# Fitting a nanobody to the strands and helices of a mutase

How could a binder grip a surface where charged side chains, hydrophobic patches and polar backbone groups lay side by side? Every polar group it covered would give up water and need a suitable partner in return. That was the problem posed by this site on N5-carboxyaminoimidazole ribonucleotide mutase from Campylobacterales, where a strand ran beside a helix bearing both acidic and basic residues.

The target sequence was: MKFVSIIIGSNSDFDVMKKCTETFEKFNVNYELTVLSLYDSIEKIKDYIKCAEEKGAVSFIVASSINGCLASSVASGTTKPIIAVPIKDKNFDGSTAILSTINKPLAMPVATVALDEEGAINSAYLAVQILALNDNELAVKLKEDRIVMLNKVQTAAKNIEVLL

The starting nanobody was: QVQLVESGGGLVQPGGSLRLSCAASGFKFWIYWMSWVRQAPGEGFEWVSSIDNSGDTYDGDSAKGRFTTSRDDAKNTLYLQMSNLQPEDTGVYYCATGLSFSSKYEFDSWGQGTQVTVSS

Predicted structure:
Amino acid sequence: MKFVSIIIGSNSDFDVMKKCTETFEKFNVNYELTVLSLYDSIEKIKDYIKCAEEKGAVSFIVASSINGCLASSVASGTTKPIIAVPIKDKNFDGSTAILSTINKPLAMPVATVALDEEGAINSAYLAVQILALNDNELAVKLKEDRIVMLNKVQTAAKNIEVLL
Amino acid sequence: QVQLVESGGGLVQPGGSLRLSCAASGFKFWIYWMSWVRQAPGEGFEWVSSIDNSGDTYDGDSAKGRFTTSRDDAKNTLYLQMSNLQPEDTGVYYCATGLSFSSKYEFDSWGQGTQVTVSS
């Protein structure tokens, strides 16, 4: 019954975060995705976190195109790992997104690994890596996945050589 | 304990309207996604619509342009306003809930359903 909670700040972030859910599906990792707006009350955010943890949430991935307040609010309500996915939009500078997710209070860390779709994918991988610390079958899947990814890079390099 | 009780179904003529309600209790309604799912006689489940905890709606093909989903978090109630009903809309309408949307019908809880019959 363990799962990873995925929180997006707006339903407009669904398309980007499909990469996150697809990665979890590849590893057969349970996940639940919901929307929590930056404008939701702190009490609503705390209610969600408590219910998610009671249901079996082991980590939270928080994606937002607005400043990092949402990830901080989630981090303040749980001791589970928080992974932020800064999403670039028309009115939002990518460097500002990164800085807003890494400037966090002491003892309430938020991990940020990439922006946008790369962030969606890599946040899922980091969550899977955390889960695999106590799941040998998942750890094997991760190692096998790395081999497949390396083979794809080698195949792409061969295809470039043929075209040149 | 989670309870979902649908009401408002009944017999209506083609072109008519109905308003379904789902009274919810036993959970923090305002953080949950709420959904309507229907089942025609002898058929599988068909997703009708969902509404997230922020009030944004997501409609299945059968609901677009005819059905409006809403929620009242103060009353812990989900609504489905159905208009221009046709015989194809006949079936049992279920209220379902979860912390996330499920396209695989894997909701945390289901109501018992309310019958909607559209016939002349």
């Amino acid at each position: 019954m363990k799962f990873v909670s995925i929180i997006i700040g707006s339903n407009s972030d669904f398309d980007v975060m499909k990469k996150c859910t697809e990665t979890f599906e590849k590893f057969n990792v349970n996940y639940e995705l919901t929307v929590l707006s930056l404008y939701d009350s702190i009490e609503k955010i705390k209610d969600y976190i408590k219910c998610a943890e009671e249901k079996g949430a082991v980590s939270f991935i928080v994606a937002s195109s607005i400043n990092g307040c949402l990830a901080s609010s989630v981090a303040s309500g749980t001791t589970k790992p928080i992974i932020a996915v800064p999403i670039k939009d028309k009115n939002f500078d990518g460097s500002t997104a990164i800085l807003s997710t890494i400037n966090k209070p002491l003892a309430m860390p938020v991990a940020t690994v990439a922006l946008d779709e790369e962030g969606a994918i890599n946040s899922a991988y980091l969550a899977v890596q955390i889960l695999a610390l106590n799941d040998n079958e998942l750890a094997v899947k991760l190692k096998e996945d790395r081999i497949v990814m390396l083979n794809k890079v080698q195949t792409a390099a061969k295809n470039i050589e043929v075209l040149l | 304990q989670v309870q979902l009780v649908e009401s408002g179904g009944g017999l209506v003529q083609p072109g008519g309207s109905l308003r379904l309600s789902c009274a919810a209790s036993g959970f923090k309604f305002w953080i949950y996604w709420m959904s309507w799912v229907r089942q025609a006689p002898g058929e599988g489940f068909e997703w009708v619509s969902s509404i997230d905890n922020s009030g944004d709606t997501y409609d299945g093909d059968s609901a677009k342009g005819r059905f409006t989903t809403s929620r009242d978090d103060a009353k812990n109630t989900l609504y489905l306003q159905m208009s221009n009903l046709q015989p194809e809309d006949t079936g049992v309408y279920y209220c379902a809930t979860g912390l996330s949307f499920s396209s695989k019908y894997e909701f945390d809880s289901w109501g018992q359903g309310t019958q909607v019959t559209v016939s002349s």

Residues were numbered sequentially along each chain, with no antibody numbering scheme. The target's strand ran from Tyr31 to Val35, and its helix presented Lys44, Asp47, Tyr48, Cys51 and Lys55. Each mutant was compared with the parent, meaning the best design up to that point. All structures, and all verdicts on whether binding rose, fell or held, were computed rather than measured.

## 1. Y58S

The substitution Y58S, in the nanobody's CDR2, gave a far poorer predicted binder. Tyr58 had hydrogen-bonded to the target's Asn11 and rested against both that residue and Phe14. Serine kept a hydroxyl but lacked the ring and its reach, which may have mattered. The mutant could not be placed reliably on the target, and tyrosine stayed.

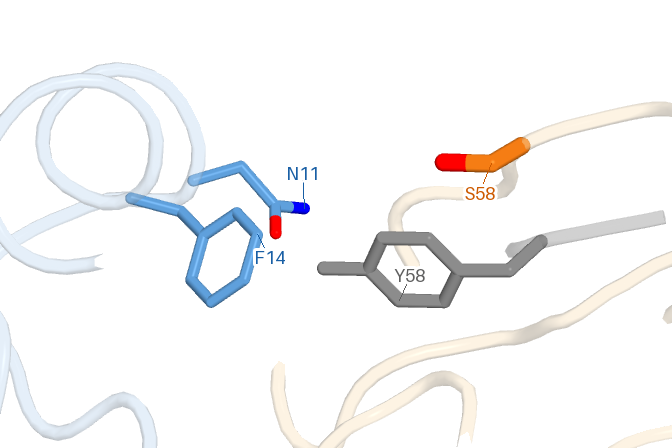
Y58S is shown near Asn11 and Phe14, with the old side chain gray, the new one orange and target residues blue. Throughout, dashed lines are the polar contacts of just the one model drawn; some don't hold up in repeat predictions, and the text doesn't count them.

## 2. S100R

In CDR3, S100R was predicted to diminish binding greatly and was dropped. The parent's small Ser100 lay against Glu32 and Leu33 of the target's strand. An arginine near a glutamate might have looked attractive, but no dependable binding mode emerged. Possibly the long side chain had too little room so close to the strand.

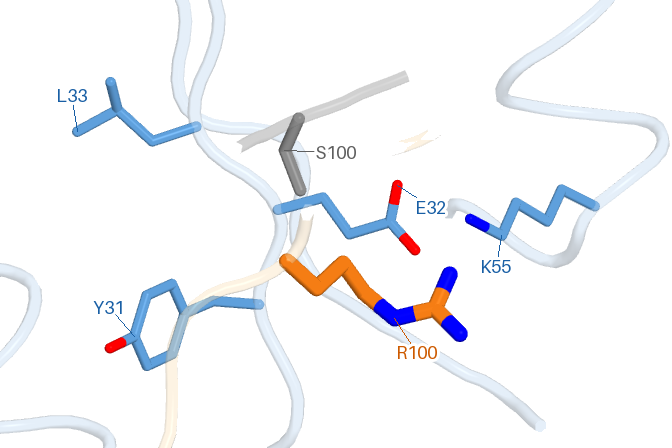
S100R is drawn with the target's Tyr31, Glu32, Leu33 and Lys55.

## 3. F101L

With F101L, one position along in CDR3, the modelled interface deteriorated severely. Phe101 had only grazed the target's Leu33, yet the leucine mutant had no convincing docked position. So slight a contact did not explain the loss, although the ring may have helped shape its own loop. Phenylalanine was retained.

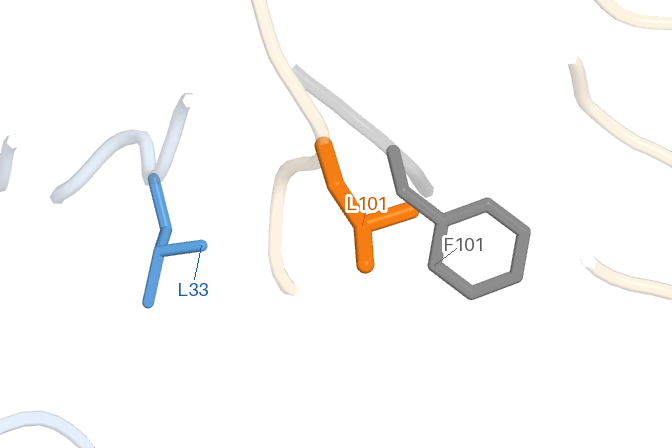
F101L appears beside the target's Leu33.

## 4. I31Y

The CDR1 mutant I31Y underperformed badly in silico and was set aside. The nanobody's Ile31 had nestled against the target's helix among Lys44, Asp47, Tyr48 and Cys51. With tyrosine, the arrangement of the complex became uncertain. A niche that suited a compact, branched hydrocarbon probably could not accommodate a long ring with a polar tip.

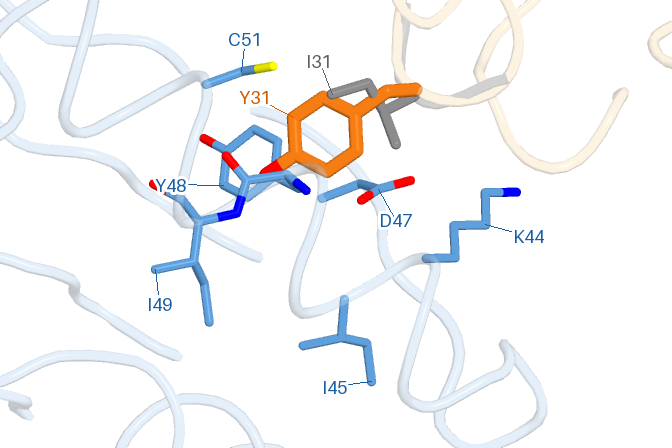
I31Y is shown among target residues including Lys44, Asp47, Tyr48 and Cys51.

## 5. W30F

Predicted binding was much weaker after W30F, also in CDR1. Trp30 had leaned on the target's Glu43 and Lys44 while donating a hydrogen bond to Asp47. Phenylalanine was still aromatic but had no side-chain donor, a plausible reason why this mutant found no well-defined placement. The parent was unchanged.

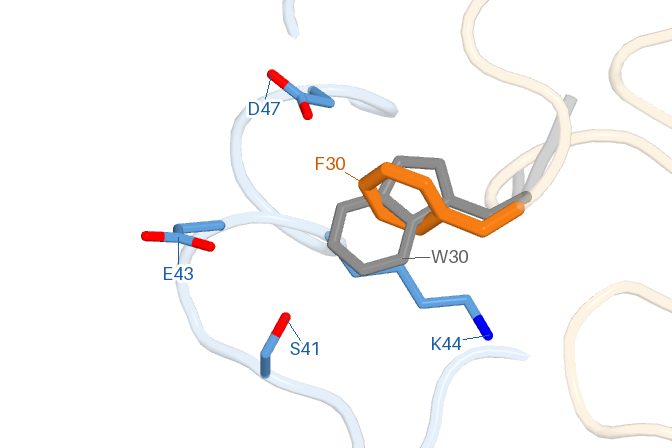
W30F is drawn with the target's Ser41, Glu43, Lys44 and Asp47.

## 6. L99H

L99H, in CDR3, also made a much poorer predicted binder. Leu99 had pressed its side chain against the target's Tyr48 and Cys51, while its backbone hydrogen-bonded to Thr34. The histidine mutant yielded no trustworthy complex and was discarded. A flat, polar imidazole was presumably a poor replacement for leucine on this hydrophobic part of the helix.

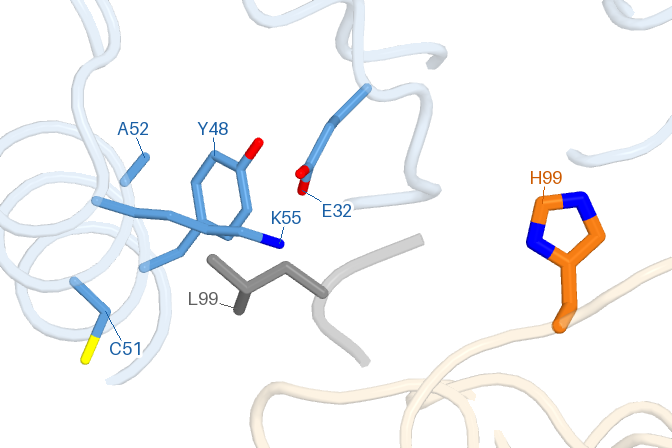
L99H appears with the target's Glu32, Tyr48, Cys51, Ala52 and Lys55.

## 7. S100T

The modelled interface deteriorated sharply with S100T, so serine stayed in CDR3. Threonine preserved the hydroxyl and added only a methyl group where Ser100 met the target's Glu32 and Leu33, yet the nanobody's position became unreliable. Together with the arginine result, this suggested a tight space that tolerated neither length nor branching.

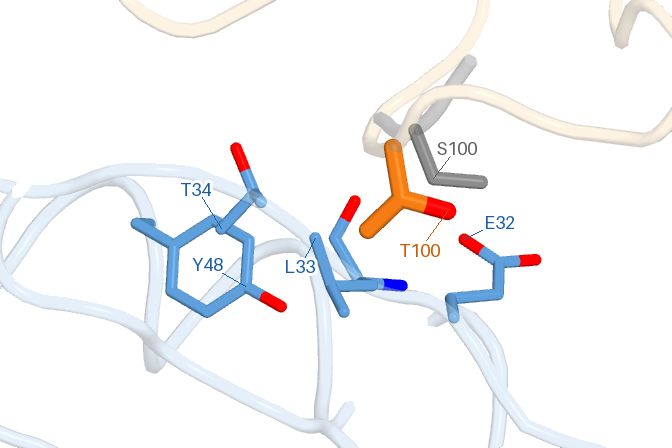
S100T is shown with the target's Glu32, Leu33, Thr34 and Tyr48.

## 8. W30Y

W30Y outperformed the parent in silico and was carried forward. In CDR1, Tyr30 kept tryptophan's contact with the target's Lys44 and its hydrogen bond to Asp47, while giving up Glu43. Elsewhere, the nanobody's Asn53 gained a hydrogen bond to the target's Thr34.

The comparison with phenylalanine was instructive, because tyrosine differed from it only by a hydroxyl. The position appeared to favor an aromatic ring able to donate a hydrogen bond, with the smaller phenol perhaps seating better than the indole.

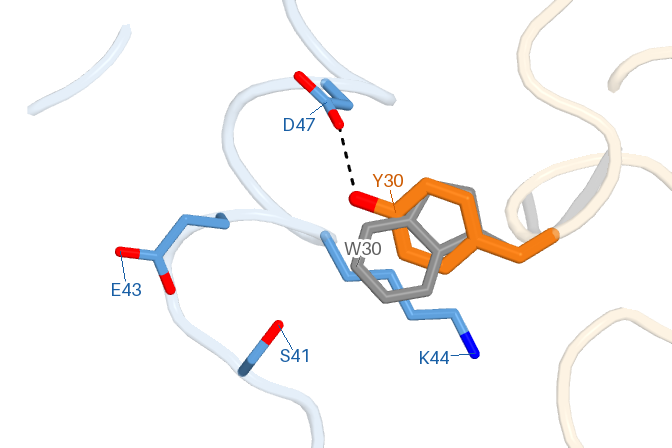
W30Y appears alongside the target's Ser41, Glu43, Lys44 and Asp47.

## 9. N53E

On the new parent, N53E was predicted to diminish binding severely and was rejected. Asn53, in CDR2, had hydrogen-bonded to the target's Thr34 and the backbone of Val35. It also lay against Lys44 and bonded to it through its own backbone. Despite that nearby positive charge, glutamate gave no credible complex, perhaps because a longer, charged group was costly to bury against the strand.

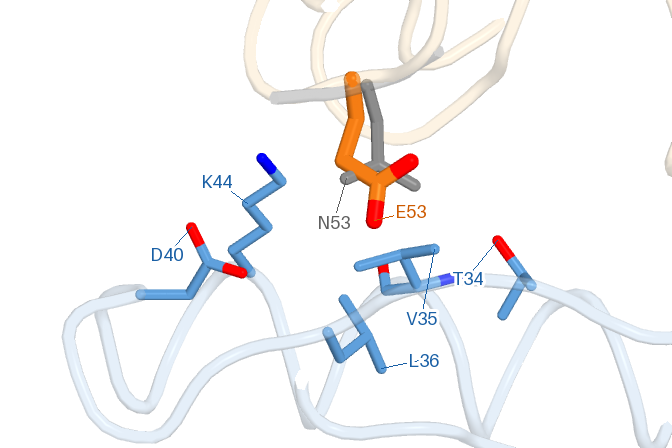
N53E is drawn with the target's Thr34, Val35, Leu36, Asp40 and Lys44.

## 10. K28F

K28F, in CDR1, left predicted binding far weaker, and lysine was kept. Lys28 had both touched the target's Asp47 and formed a salt bridge with it. Phenylalanine still lay against Asp47 and also reached Cys51, but it could not pair with the charge. The added nonpolar contact apparently did not repay that loss.

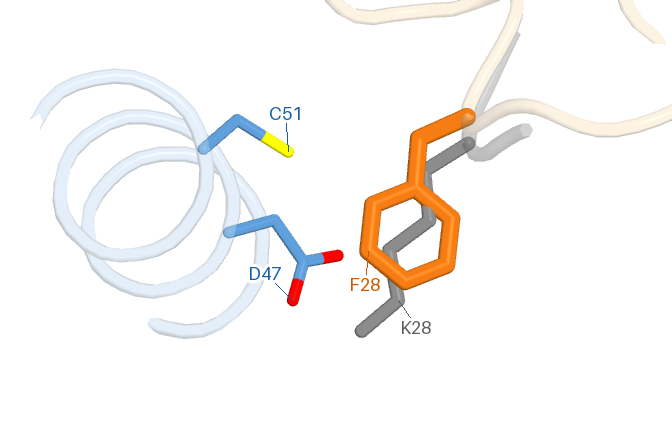
K28F is shown beside the target's Asp47 and Cys51.

## 11. Y58D

The CDR2 mutant Y58D underperformed by a wide margin in silico and was not kept. In this parent, Tyr58 merely brushed the target's Asn11, yet aspartate left the binding mode unresolved. That contact could hardly account for the result. Since serine had also fared badly, the ring may have had a role in supporting the nanobody's own binding surface.

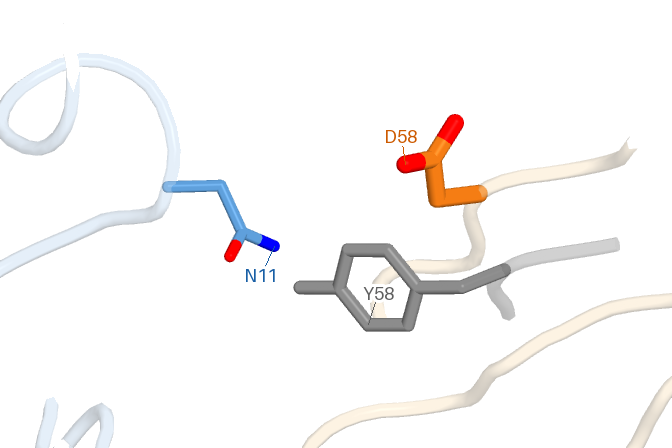
Y58D appears next to the target's Asn11.

## 12. K104R

K104R was predicted to boost binding, and it joined W30Y in the parent. Lys104, in CDR3, had made no lasting contact with the target, whereas arginine settled against the target's Asn30, in the loop just before the strand. Both side chains were positive, so the gain probably came from the reach and broad, flat face of the guanidinium group.

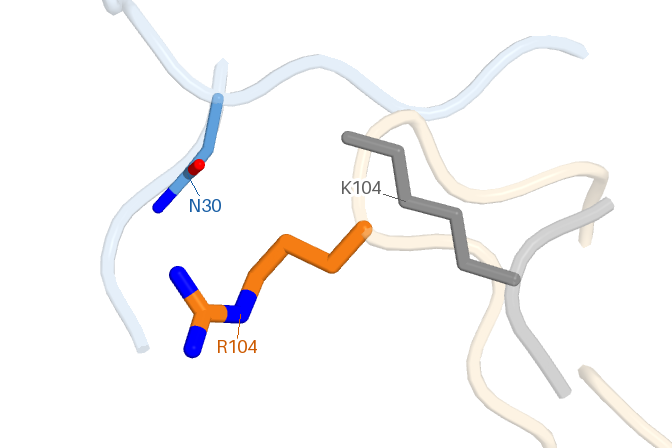
K104R is drawn with the target's Asn30.

## 13. S102I

S102I produced a far poorer predicted binder and was abandoned. Serine and isoleucine both touched the target's Glu32, but the neighboring CDR3 residue, Ser103, lost its hold on the target's Tyr31, including a backbone-to-backbone hydrogen bond. A new bond from the nanobody's Asn53 to the target's Lys44 did not compensate. The bulky, branched side chain seemed to have pulled the loop out of line with the strand.

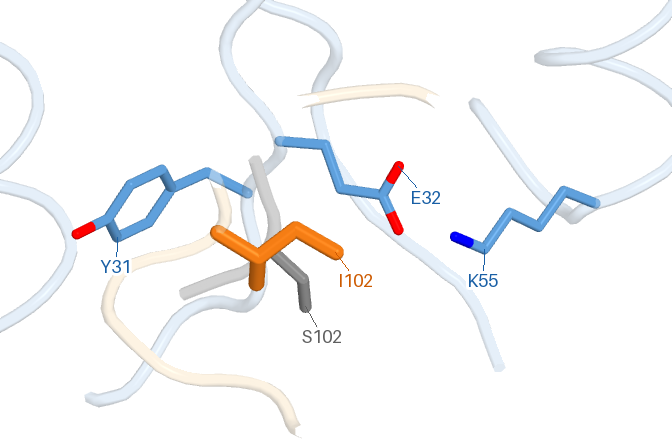
S102I is shown with the target's Tyr31, Glu32 and Lys55.

## 14. N53P

Predicted binding was about the same with N53P, and the parent kept asparagine. Proline retained the backbone hydrogen bond to the target's Lys44 but lost the bonds to Thr34 and Val35. The nanobody's Ile31, Trp33 and Tyr58 gained contact with the target's Tyr48, Val35 and Asn11, respectively, while its Ser100 and Ser102 loosened their grip on the strand.

These changes may have cancelled out. Set beside glutamate, proline suggested that a compact, uncharged residue mattered more here than asparagine's particular hydrogen bonds.

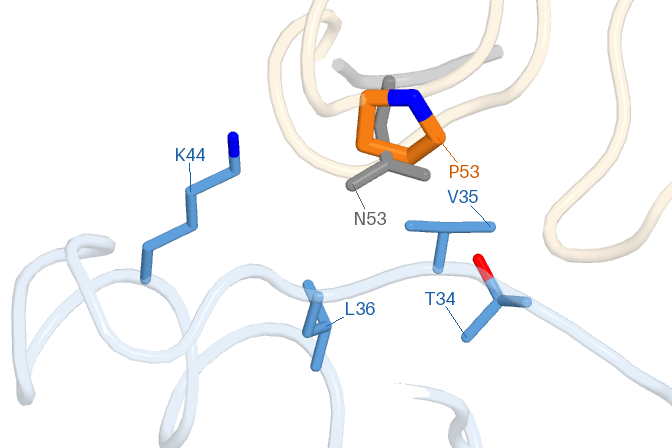
N53P appears with the target's Thr34, Val35, Leu36 and Lys44.

## 15. K28R

With K28R, the modelled interface deteriorated greatly, and lysine again stayed in CDR1. Arginine still touched the target's Asp47 but no longer formed the salt bridge, and its positive charge came close to the target's Lys50. Like phenylalanine, it had lost the ion pair, which implied that the charge needed precise placement.

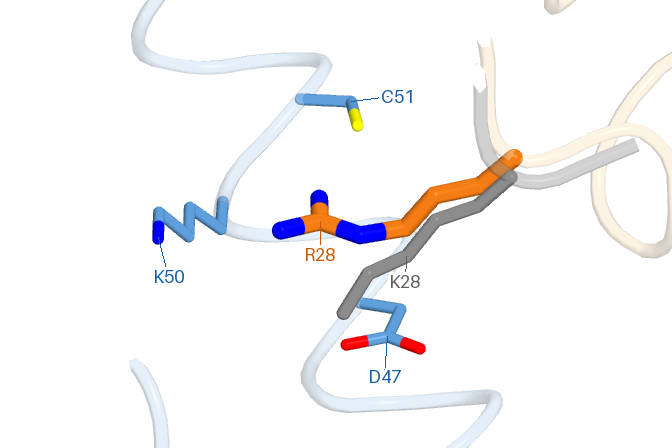
K28R is drawn with the target's Asp47, Lys50 and Cys51.

## 16. D56N

The CDR2 substitution D56N gave a better predicted binder, which became the parent. Asp56 had hydrogen-bonded to the target's Asn11, whereas Asn56 simply rested against it, so the contacts alone did not explain the gain. One possibility was that a neutral amide cost less to draw out of water than a carboxylate with no salt bridge to the target.

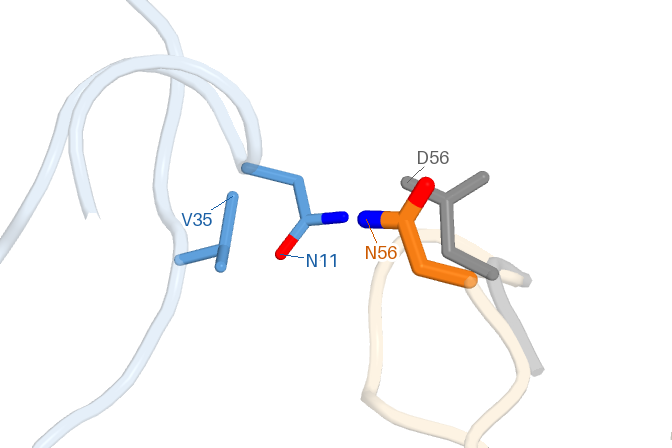
D56N is shown near the target's Asn11 and Val35.

## 17. Y105G

Y105G performed on a par with the parent in silico and was not adopted. Neither tyrosine nor glycine at this CDR3 position made a persistent contact with the target. That a whole ring could be removed with so little effect suggested it contributed little to the modelled interface.

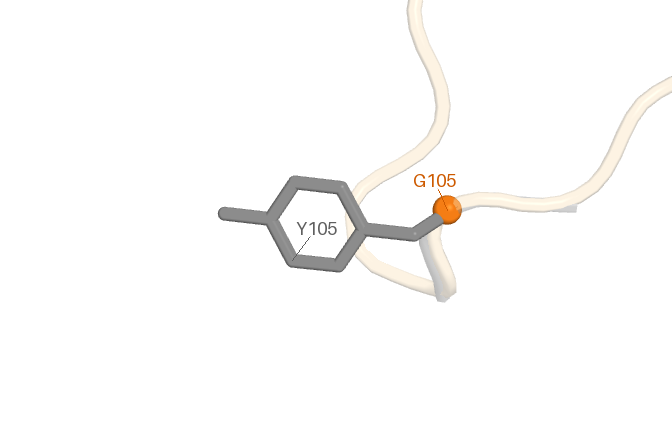
Y105G is shown with no target residue near enough to be drawn.

## 18. S100A

Predicted binding became far weaker with S100A, and the parent stood. In that parent, Ser100 of CDR3 hydrogen-bonded to the target's Glu32 and lay against both Glu32 and Thr34. Alanine removed the hydroxyl, and the complex could no longer be modelled with confidence. Taken with arginine and threonine, this pointed to a need for both small size and a hydrogen-bond donor.

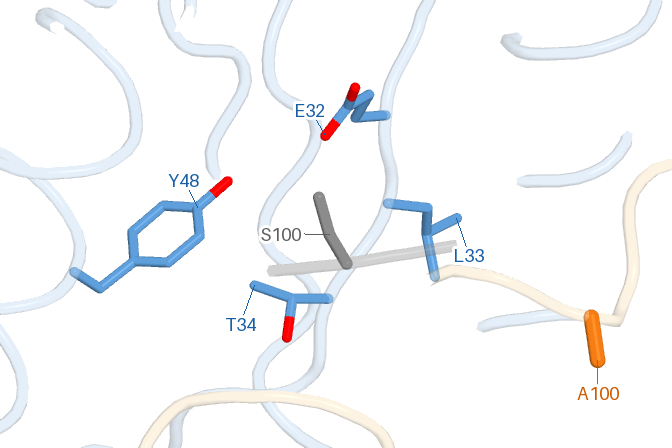
S100A appears with the target's Glu32, Leu33, Thr34 and Tyr48.

## What the predictions favored

The best design combined W30Y, K104R and D56N. It was a far better predicted binder than the starting nanobody, and its interface was modelled with confidence.

Its sequence was: QVQLVESGGGLVQPGGSLRLSCAASGFKFYIYWMSWVRQAPGEGFEWVSSIDNSGNTYDGDSAKGRFTTSRDDAKNTLYLQMSNLQPEDTGVYYCATGLSFSSRYEFDSWGQGTQVTVSS

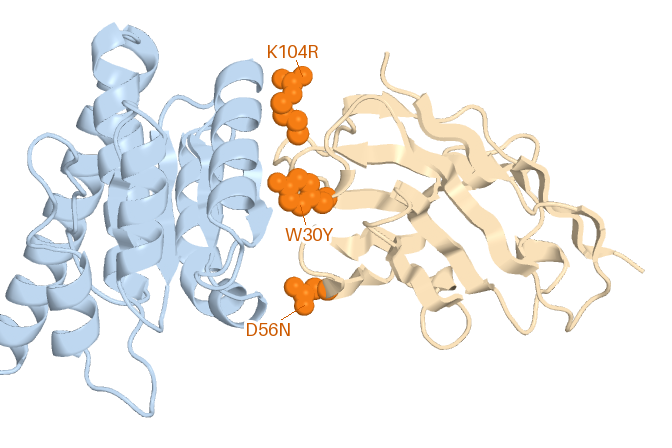
The whole final complex is shown with the target pale blue, the nanobody pale orange and the side chains that differ from the start as orange spheres.

Along the target's helix, the predictions favored well-placed polar partners around compact hydrophobic residues. The target's Asp47 took a salt bridge from the nanobody's Lys28 and a hydrogen bond from its Tyr30. The nanobody's Ile31 and Leu99 covered the surface around the target's Cys51, and its Asp108, which was never varied, paired with the target's Lys55.

Along the target's strand, they favored hydrogen bonding and a close approach. The nanobody's Phe101 and Ser103 paired backbone to backbone with the target's Leu33 and Tyr31, with small serines at binder positions 100 and 102 against Glu32. The nanobody's Trp33 and Asn53 bonded to the target's Thr34, although proline was tolerated at 53. At the margins, the preferred binder residues were arginine at 104, beside the target's Met1 and Asn30, and neutral asparagine at 56, beside Asn11.

Within the binder, the predictions argued against extra bulk at 31, 100 or 102, a polar ring at 99, a long acidic side chain at 53, and loss of the donors at 30 and 100 or the salt bridge at 28. They also favored keeping the rings of Tyr58 and Phe101, even where those side chains seemed to make little direct contact with the target.